Substitutions in a nanobody directed at probable monothiol glutaredoxin 2

The nanobody covers a surface of probable monothiol glutaredoxin 2 centred on a loop that presents aspartate, tryptophan, proline and threonine in succession. Neighbouring helices and strands surround this loop with hydrophobic side chains and several glutamates.

Target sequence: MLENKNFKFIENEIKNNKVVLFMKGIKKSPACGFSGTVVAILNKLGVEFRDINVLFDAELREDLKKFSDWPTFPQLYINGELVGGCDIARELYQSGELEKMLKAYTR

Starting nanobody: QLQLVESGGGLVQAGGSMRLSCAASGSISNYVVGWHRQAPGKQRELVAAILFSYPDYDDSVKGRFTISRDNTKNTVYLQMNSLKVEDTAVYYCARPESPRDRRTKYWGQGTQVTVSS

Predicted starting complex, target first:
Amino acid sequence: MLENKNFKFIENEIKNNKVVLFMKGIKKSPACGFSGTVVAILNKLGVEFRDINVLFDAELREDLKKFSDWPTFPQLYINGELVGGCDIARELYQSGELEKMLKAYTR
Amino acid sequence: QLQLVESGGGLVQAGGSMRLSCAASGSISNYVVGWHRQAPGKQRELVAAILFSYPDYDDSVKGRFTISRDNTKNTVYLQMNSLKVEDTAVYYCARPESPRDRRTKYWGQGTQVTVSS
Repeated sequence: MLENKNFKFIENEIKNNKVVLFMKGIKKSPACGFSGTVVAILNKLGVEFRDINVLFDAELREDLKKFSDWPTFPQLYINGELVGGCDIARELYQSGELEKMLKAYTR
Repeated sequence: QLQLVESGGGLVQAGGSMRLSCAASGSISNYVVGWHRQAPGKQRELVAAILFSYPDYDDSVKGRFTISRDNTKNTVYLQMNSLKVEDTAVYYCARPESPRDRRTKYWGQGTQVTVSS
């Protein structure tokens, strides 16, 4: 784990940003429907987030899977914790729990 | 310290099915639990994961493998159907030490799955 430069990068991003989305594409132009759905949810909630495009970086994609134990993208992190992918984010949004988690992110 | 013990591996013919179990000595209910595999000469790869009731799969096994959990038994299962020779590997389950600390994971000792033609 620690011998890998991408693990250090991932750790720094999720530590330094309260909300991080590892996605295919960027938030202004998602490259897949799953990534786009999570972006739309976060935008609807008015949440500022760090987007990291994994589409053209196969090594980063594989290292993220090893880091997160989550095999697909997008991957949403809140306060350093993996929340999950599109299905979990959508369910938490529909139940109102995602908004509560993001309000706890405050300041 | 949490212990994970995989079981259920063995020899199976291509096209067959096998169910692996990952028994934990403590709680797994709020943690992602992943099934990984390592074929000879290859790096360990994640094939399936479950977080709460939500499974997710690598494309190489989607539609063939099903991950599930029983939190009352602290056990995660991997049902493997339509097995291929390429699925031959040692299968490991893993859980992170905490939801926020990804540096350290608990790993099982692994169970061998061999798929023959």

Numbering is sequential along each chain and follows no antibody scheme. The binder's framework and CDR1 meet the target loop around Asp69 and Trp70, CDR2 extends from there to target Ile88 and Glu91, and a basic CDR3 reaches target Glu11, Phe67, Asp69 and Glu81. None of these binders has been made or assayed; structures and outcomes alike are computed. Each variant is built on and compared with the template, the best design so far.

1. The first variant combines P99N, R100Y, R102L and K105R in CDR3, where the original residues contact target Phe67, Asp69, Asn79 and Glu81. Its predicted affinity for the target decreases sharply, and the starting design remains the template. No reliable bound arrangement emerges. Removing two positive charges beside an acidic surface may contribute, but the individual effects cannot be separated.

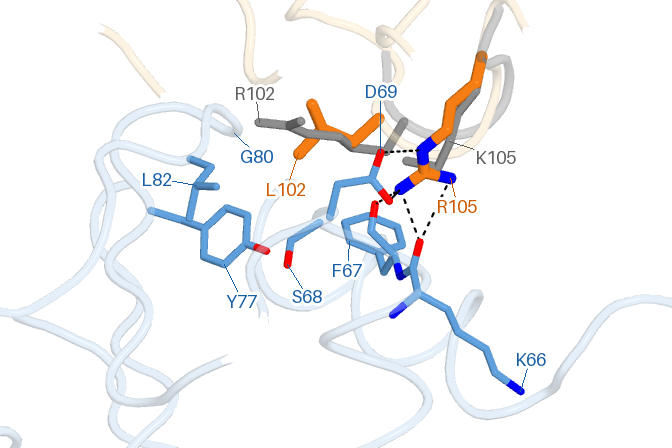
R102L and K105R near target Lys66, Phe67, Ser68 and Asp69, with old side chains gray, new ones orange and target residues blue. In every panel, a dashed line is a polar contact in that particular model; some don't hold up in repeat predictions, and the text doesn't count them.

2. P99R replaces a CDR3 proline that rests against target Glu81. With this substitution, the modelled association seems to improve, and the variant becomes the template. Arg99 keeps the contact and adds a salt bridge to Glu81. The gain probably comes from this charge pairing, which proline cannot offer.

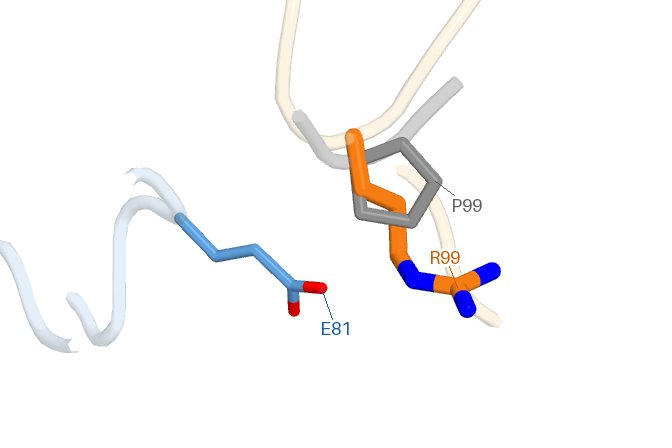
P99R beside target Glu81.

3. Y54F removes the hydroxyl from a CDR2 tyrosine lying against Ile88 and Glu91 of a target helix. Following Y54F, predicted binding is essentially unaltered, and the template is retained. Phenylalanine touches the same residues, suggesting that the ring supplies the contact and the hydroxyl adds little.

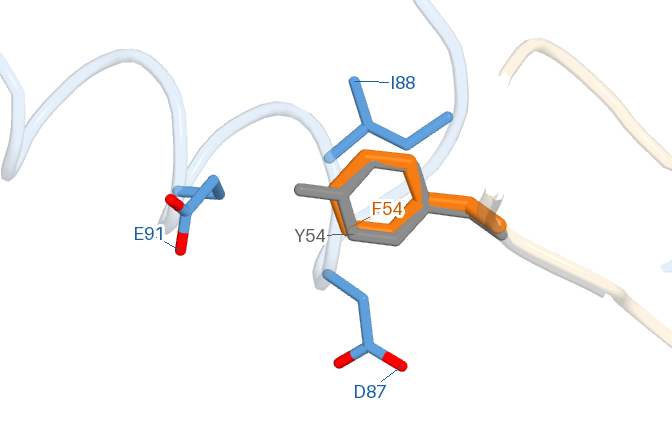
Y54F beside target Asp87, Ile88 and Glu91.

4. R100G removes a CDR3 side chain that forms a salt bridge with target Glu81 and a hydrogen bond to the backbone of target Asn79. Relative to the template, it weakens the computed association and is set aside. Gly100 makes no persistent contact, and binder His36 and Arg102 lose hydrogen bonds to target Asp69 and Phe67, respectively. Binder Arg99 also loses its packing against Glu81, so Arg100 may help position its neighbours.

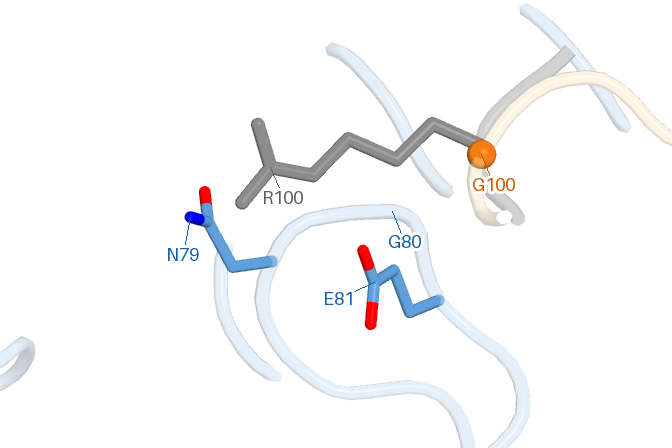
R100G beside target Asn79, Gly80 and Glu81.

5. D56T, R99H, R100T and K105Q are introduced together. Binder Asp56 hydrogen-bonds to target Trp70 and Thr72, both arginines pair with target Glu81, and binder Lys105 pairs with target Asp69. With these substitutions present, the binder's hold is expected to loosen greatly, and none is kept. The complex cannot be modelled with confidence, plausibly because CDR3 has lost much of its positive charge.

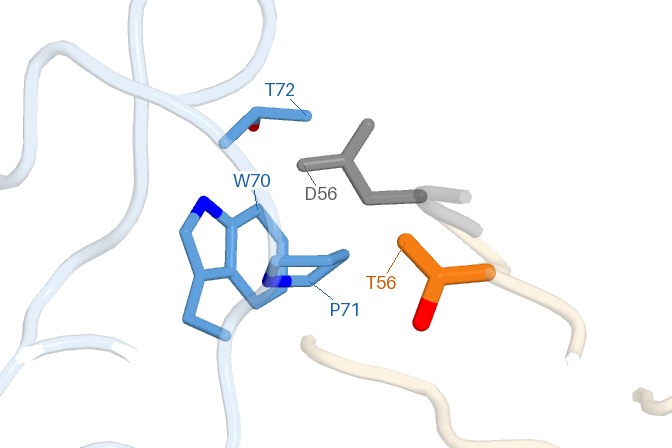
D56T beside target Trp70, Pro71 and Thr72.

6. F52L alters a CDR2 residue with no lasting target contact. With leucine swapped in, the nanobody is predicted to bind much like the template, which stays in place. Leu52 is similarly disengaged, consistent with a peripheral position.

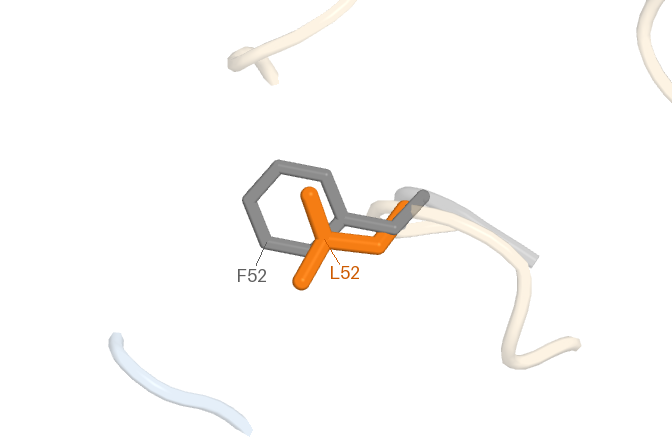
F52L, with no target residue close enough to be drawn.

7. R99Y exchanges the arginine paired with target Glu81 for a neutral aromatic residue. The variant's computed affinity decreases, so arginine is retained. Tyr99 still lies against Glu81 but cannot form a salt bridge, and binder Arg100 loses its own bridge to that glutamate. Packing alone apparently does not replace charge complementarity here.

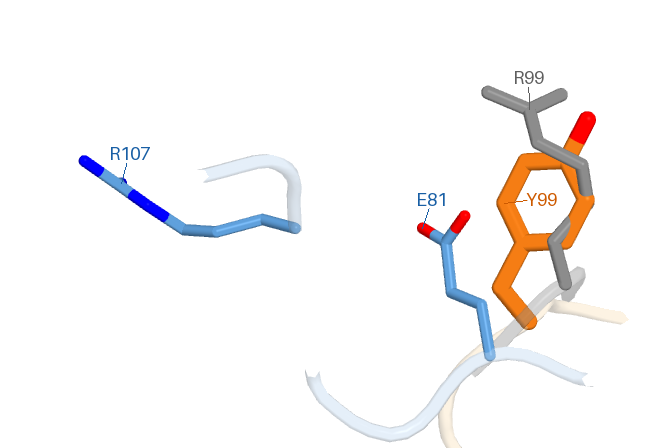
R99Y with target Glu81 and Arg107.

8. L51Y enlarges a CDR2 leucine seated among target Trp70, Leu82 and Ile88. With L51Y, the modelled association seems to deteriorate, and leucine stays. Tyrosine keeps those partners, reaches target Val83 and hydrogen-bonds to the Leu82 backbone, while binder Val32 loses contact with Trp70. The bulkier, more polar ring may disturb the fit of this hydrophobic patch despite its added contacts.

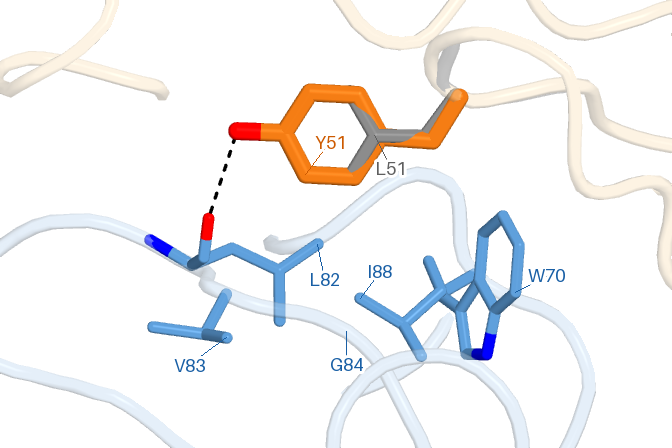
L51Y among target Trp70, Leu82, Val83 and Ile88.

9. D56N neutralizes the CDR2 aspartate that lies along the central target loop and hydrogen-bonds to its Trp70 and Thr72. Following D56N, predicted binding is reduced, and the template is unchanged. Asn56 preserves the packing and a bond to Thr72, but not the bonds to Trp70 or the Thr72 backbone. Binder Arg102 also loses its bond to the target Phe67 backbone. These losses may contribute, although they do not establish that any one bond is required.

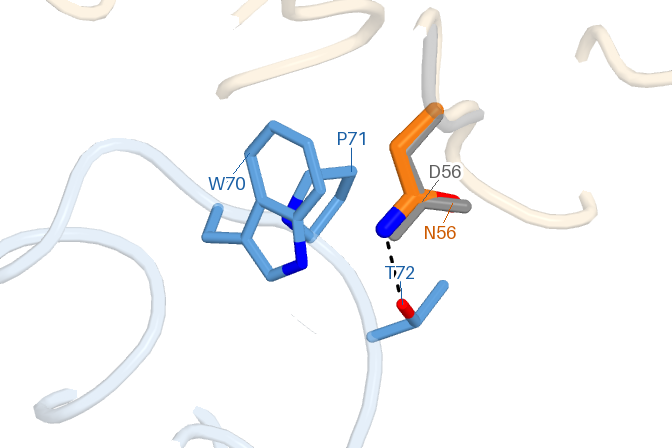
D56N beside target Trp70, Pro71 and Thr72.

10. This variant combines F52L, Y54F, D56S and R102L. In the template, Phe52 is disengaged, Tyr54 meets target Ile88 and Glu91, Asp56 meets the central loop, and Arg102 contacts target Phe67, Ser68 and Leu82. The combination strengthens the computed association relative to the template, and all four substitutions are carried forward. Leu52 grazes target Ile88, Phe54 additionally reaches target Asp87, and Ser56 keeps a hydrogen bond to target Thr72. Leu102 rests against Phe67 and Ser68 without arginine's bonds to their backbone. Since F52L and Y54F are each neutral alone, the gain may arise from D56S, R102L or the substitutions acting together.

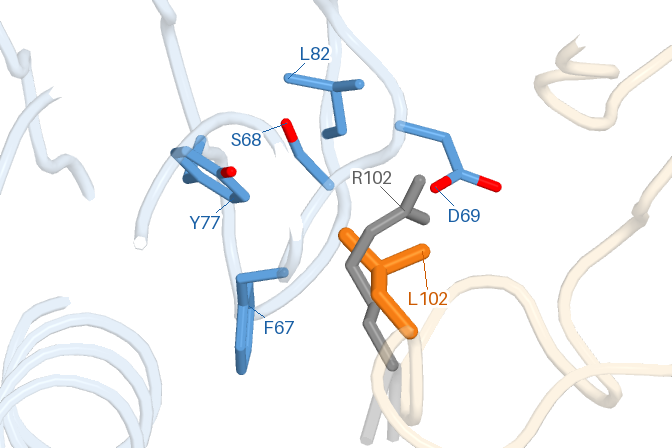
R102L near target Phe67, Ser68 and Leu82.

11. L51I, L52F, F54W and R99N alter three CDR2 residues around target Ile88, along with the arginine paired with target Glu81. Provided all four are present, the binder's hold is predicted to loosen markedly, and the variant is discarded. No dependable binding geometry is found. Loss of the salt bridge and crowding by tryptophan are possible causes, neither isolated here.

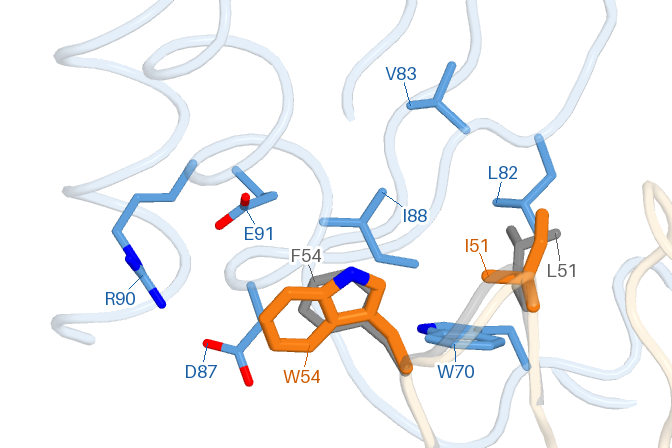
L51I and F54W near target Trp70, Leu82, Asp87, Ile88 and Glu91.

12. R103G removes a CDR3 arginine that lies against target Phe7 and Phe67 and forms salt bridges with target Glu3 and Glu11. With glycine swapped in, the nanobody ends up a far weaker binder in the prediction, so arginine stays. The variant has no well-defined placement on the target. Arginine probably suits this site because its long side chain covers aromatic surface while delivering a charge to the glutamates.

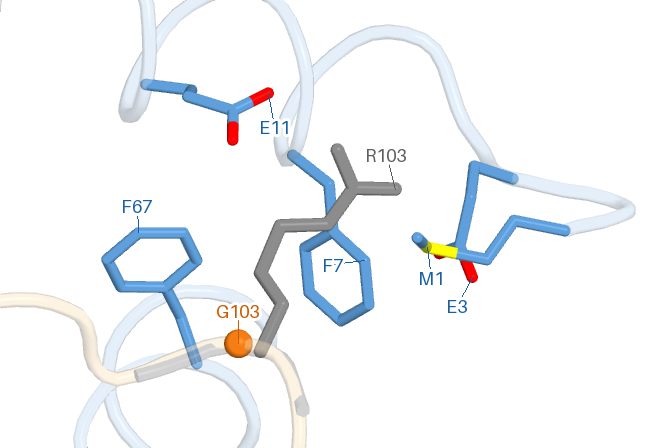
R103G, laid onto the template's pose, near target Glu3, Phe7, Glu11 and Phe67.

13. P55T replaces a CDR2 proline that only brushes target Trp70. The variant's predicted affinity falls steeply, and proline is kept. Threonine touches Trp70 just as lightly, while binder Arg103 loses its salt bridge to target Glu3. The local contacts do not explain so large an effect; proline's restricted backbone may help shape CDR2.

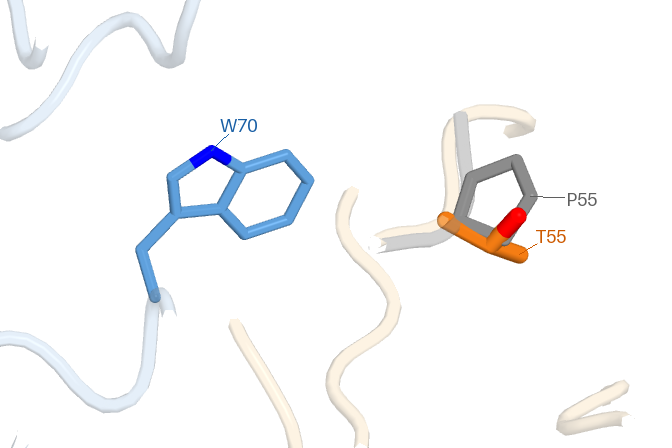
P55T beside target Trp70.

14. F54Y, S56D and R99P restore starting residues and are accompanied by R100G. The outgoing Phe54 meets the target helix at Ile88, Ser56 bonds to target Thr72, and both arginines touch target Glu81. With this set, the modelled association seems to deteriorate severely, and the template stands. No trustworthy complex is obtained. Losing both arginines is a plausible cause, given variants 2 and 4.

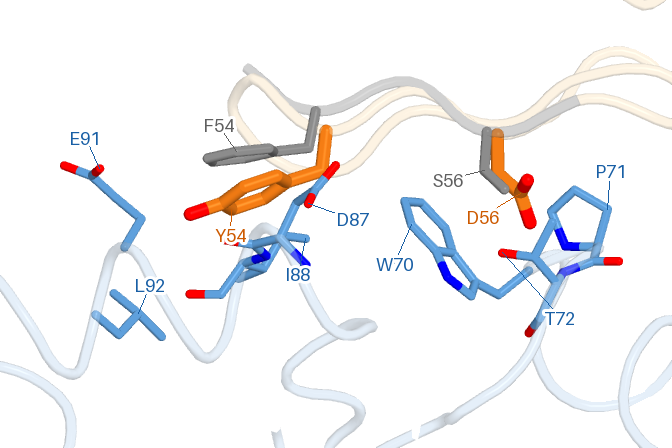
F54Y and S56D, laid onto the template's pose, near target Trp70, Thr72, Ile88 and Glu91.

15. R103H places histidine where arginine spans target Glu3, Phe7, Glu11 and Phe67. Following R103H, predicted binding is greatly reduced, and the substitution is not adopted. As with glycine, the binder cannot be placed reliably. Histidine is shorter than arginine and mostly neutral, so it probably cannot sustain the salt bridges.

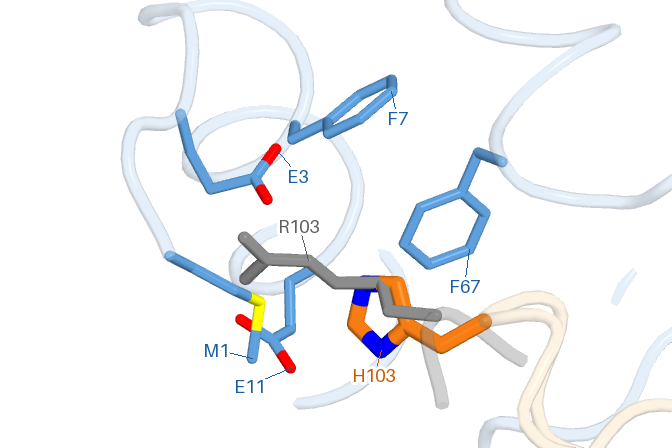
R103H, laid onto the template's pose, near target Glu3, Phe7, Glu11 and Phe67.

16. S53G removes a CDR2 side chain that makes no consistent target contact. Relative to the template, it greatly strengthens the computed association and is adopted. Gly53 also stays clear of the target, but contacts change elsewhere. Binder Pro96 meets target Asp69, binder Leu102 reaches target Leu82, and binder Arg99 forms a backbone-to-backbone hydrogen bond with Leu82. Binder Leu51 gives up its Leu82 contact, and binder Asp101 no longer lies near the like-charged target Glu11. Glycine's backbone freedom may let the nanobody settle into a more favorable orientation.

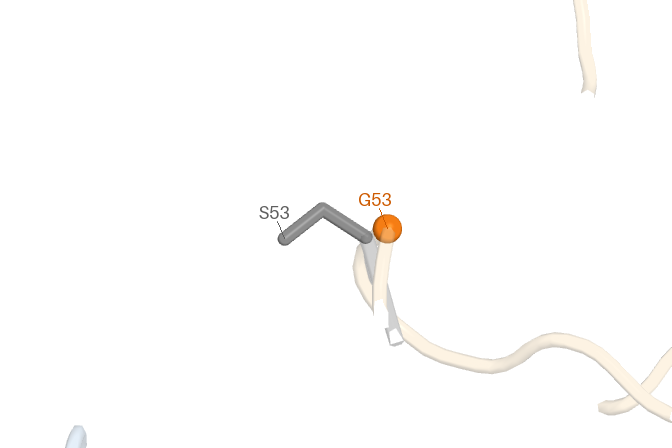
S53G, with no target residue close enough to be drawn.

Variant 16 is the best design overall, carrying F52L, S53G, Y54F, D56S, P99R and R102L. It is predicted to bind far better than the starting nanobody, and its interface is modelled with confidence.

Final sequence: QLQLVESGGGLVQAGGSMRLSCAASGSISNYVVGWHRQAPGKQRELVAAILLGFPSYDDSVKGRFTISRDNTKNTVYLQMNSLKVEDTAVYYCARPESRRDLRTKYWGQGTQVTVSS

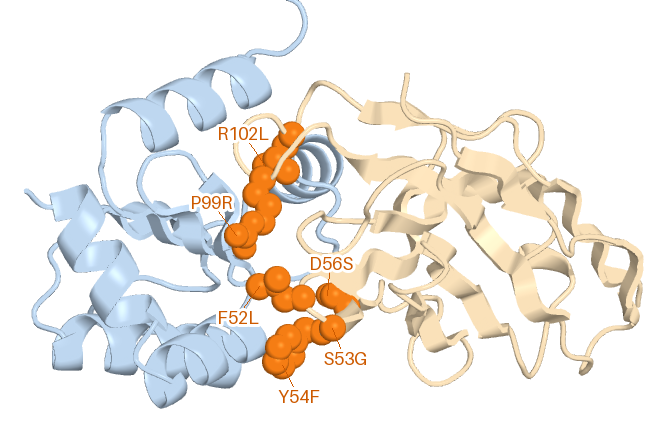
The final complex, with the target pale blue, the binder pale orange and side chains that differ from the start as orange spheres.

The predictions favor a binder that meets this target's hydrophobic centre with nonpolar side chains and its acidic residues with basic ones. Binder Leu46, Ala49 and Leu51 cover target Trp70, and an aromatic ring at binder position 54 lies against target Ile88. Binder Arg99 pairs with target Glu81, Arg103 with target Glu11 and Lys105 with target Asp69, while binder His36 and Arg100 hydrogen-bond to Asp69 and the target Asn79 backbone, respectively. A small hydrogen-bonding residue at binder position 56 and leucine at 102 are supported only in combination. Binder Gly53 and Pro55 are favored despite little or no contact, probably for the shape they give CDR2. The predictions argue against replacing the arginines at 99, 100 or 103, and against tyrosine at 51, threonine at 55 or asparagine at 56.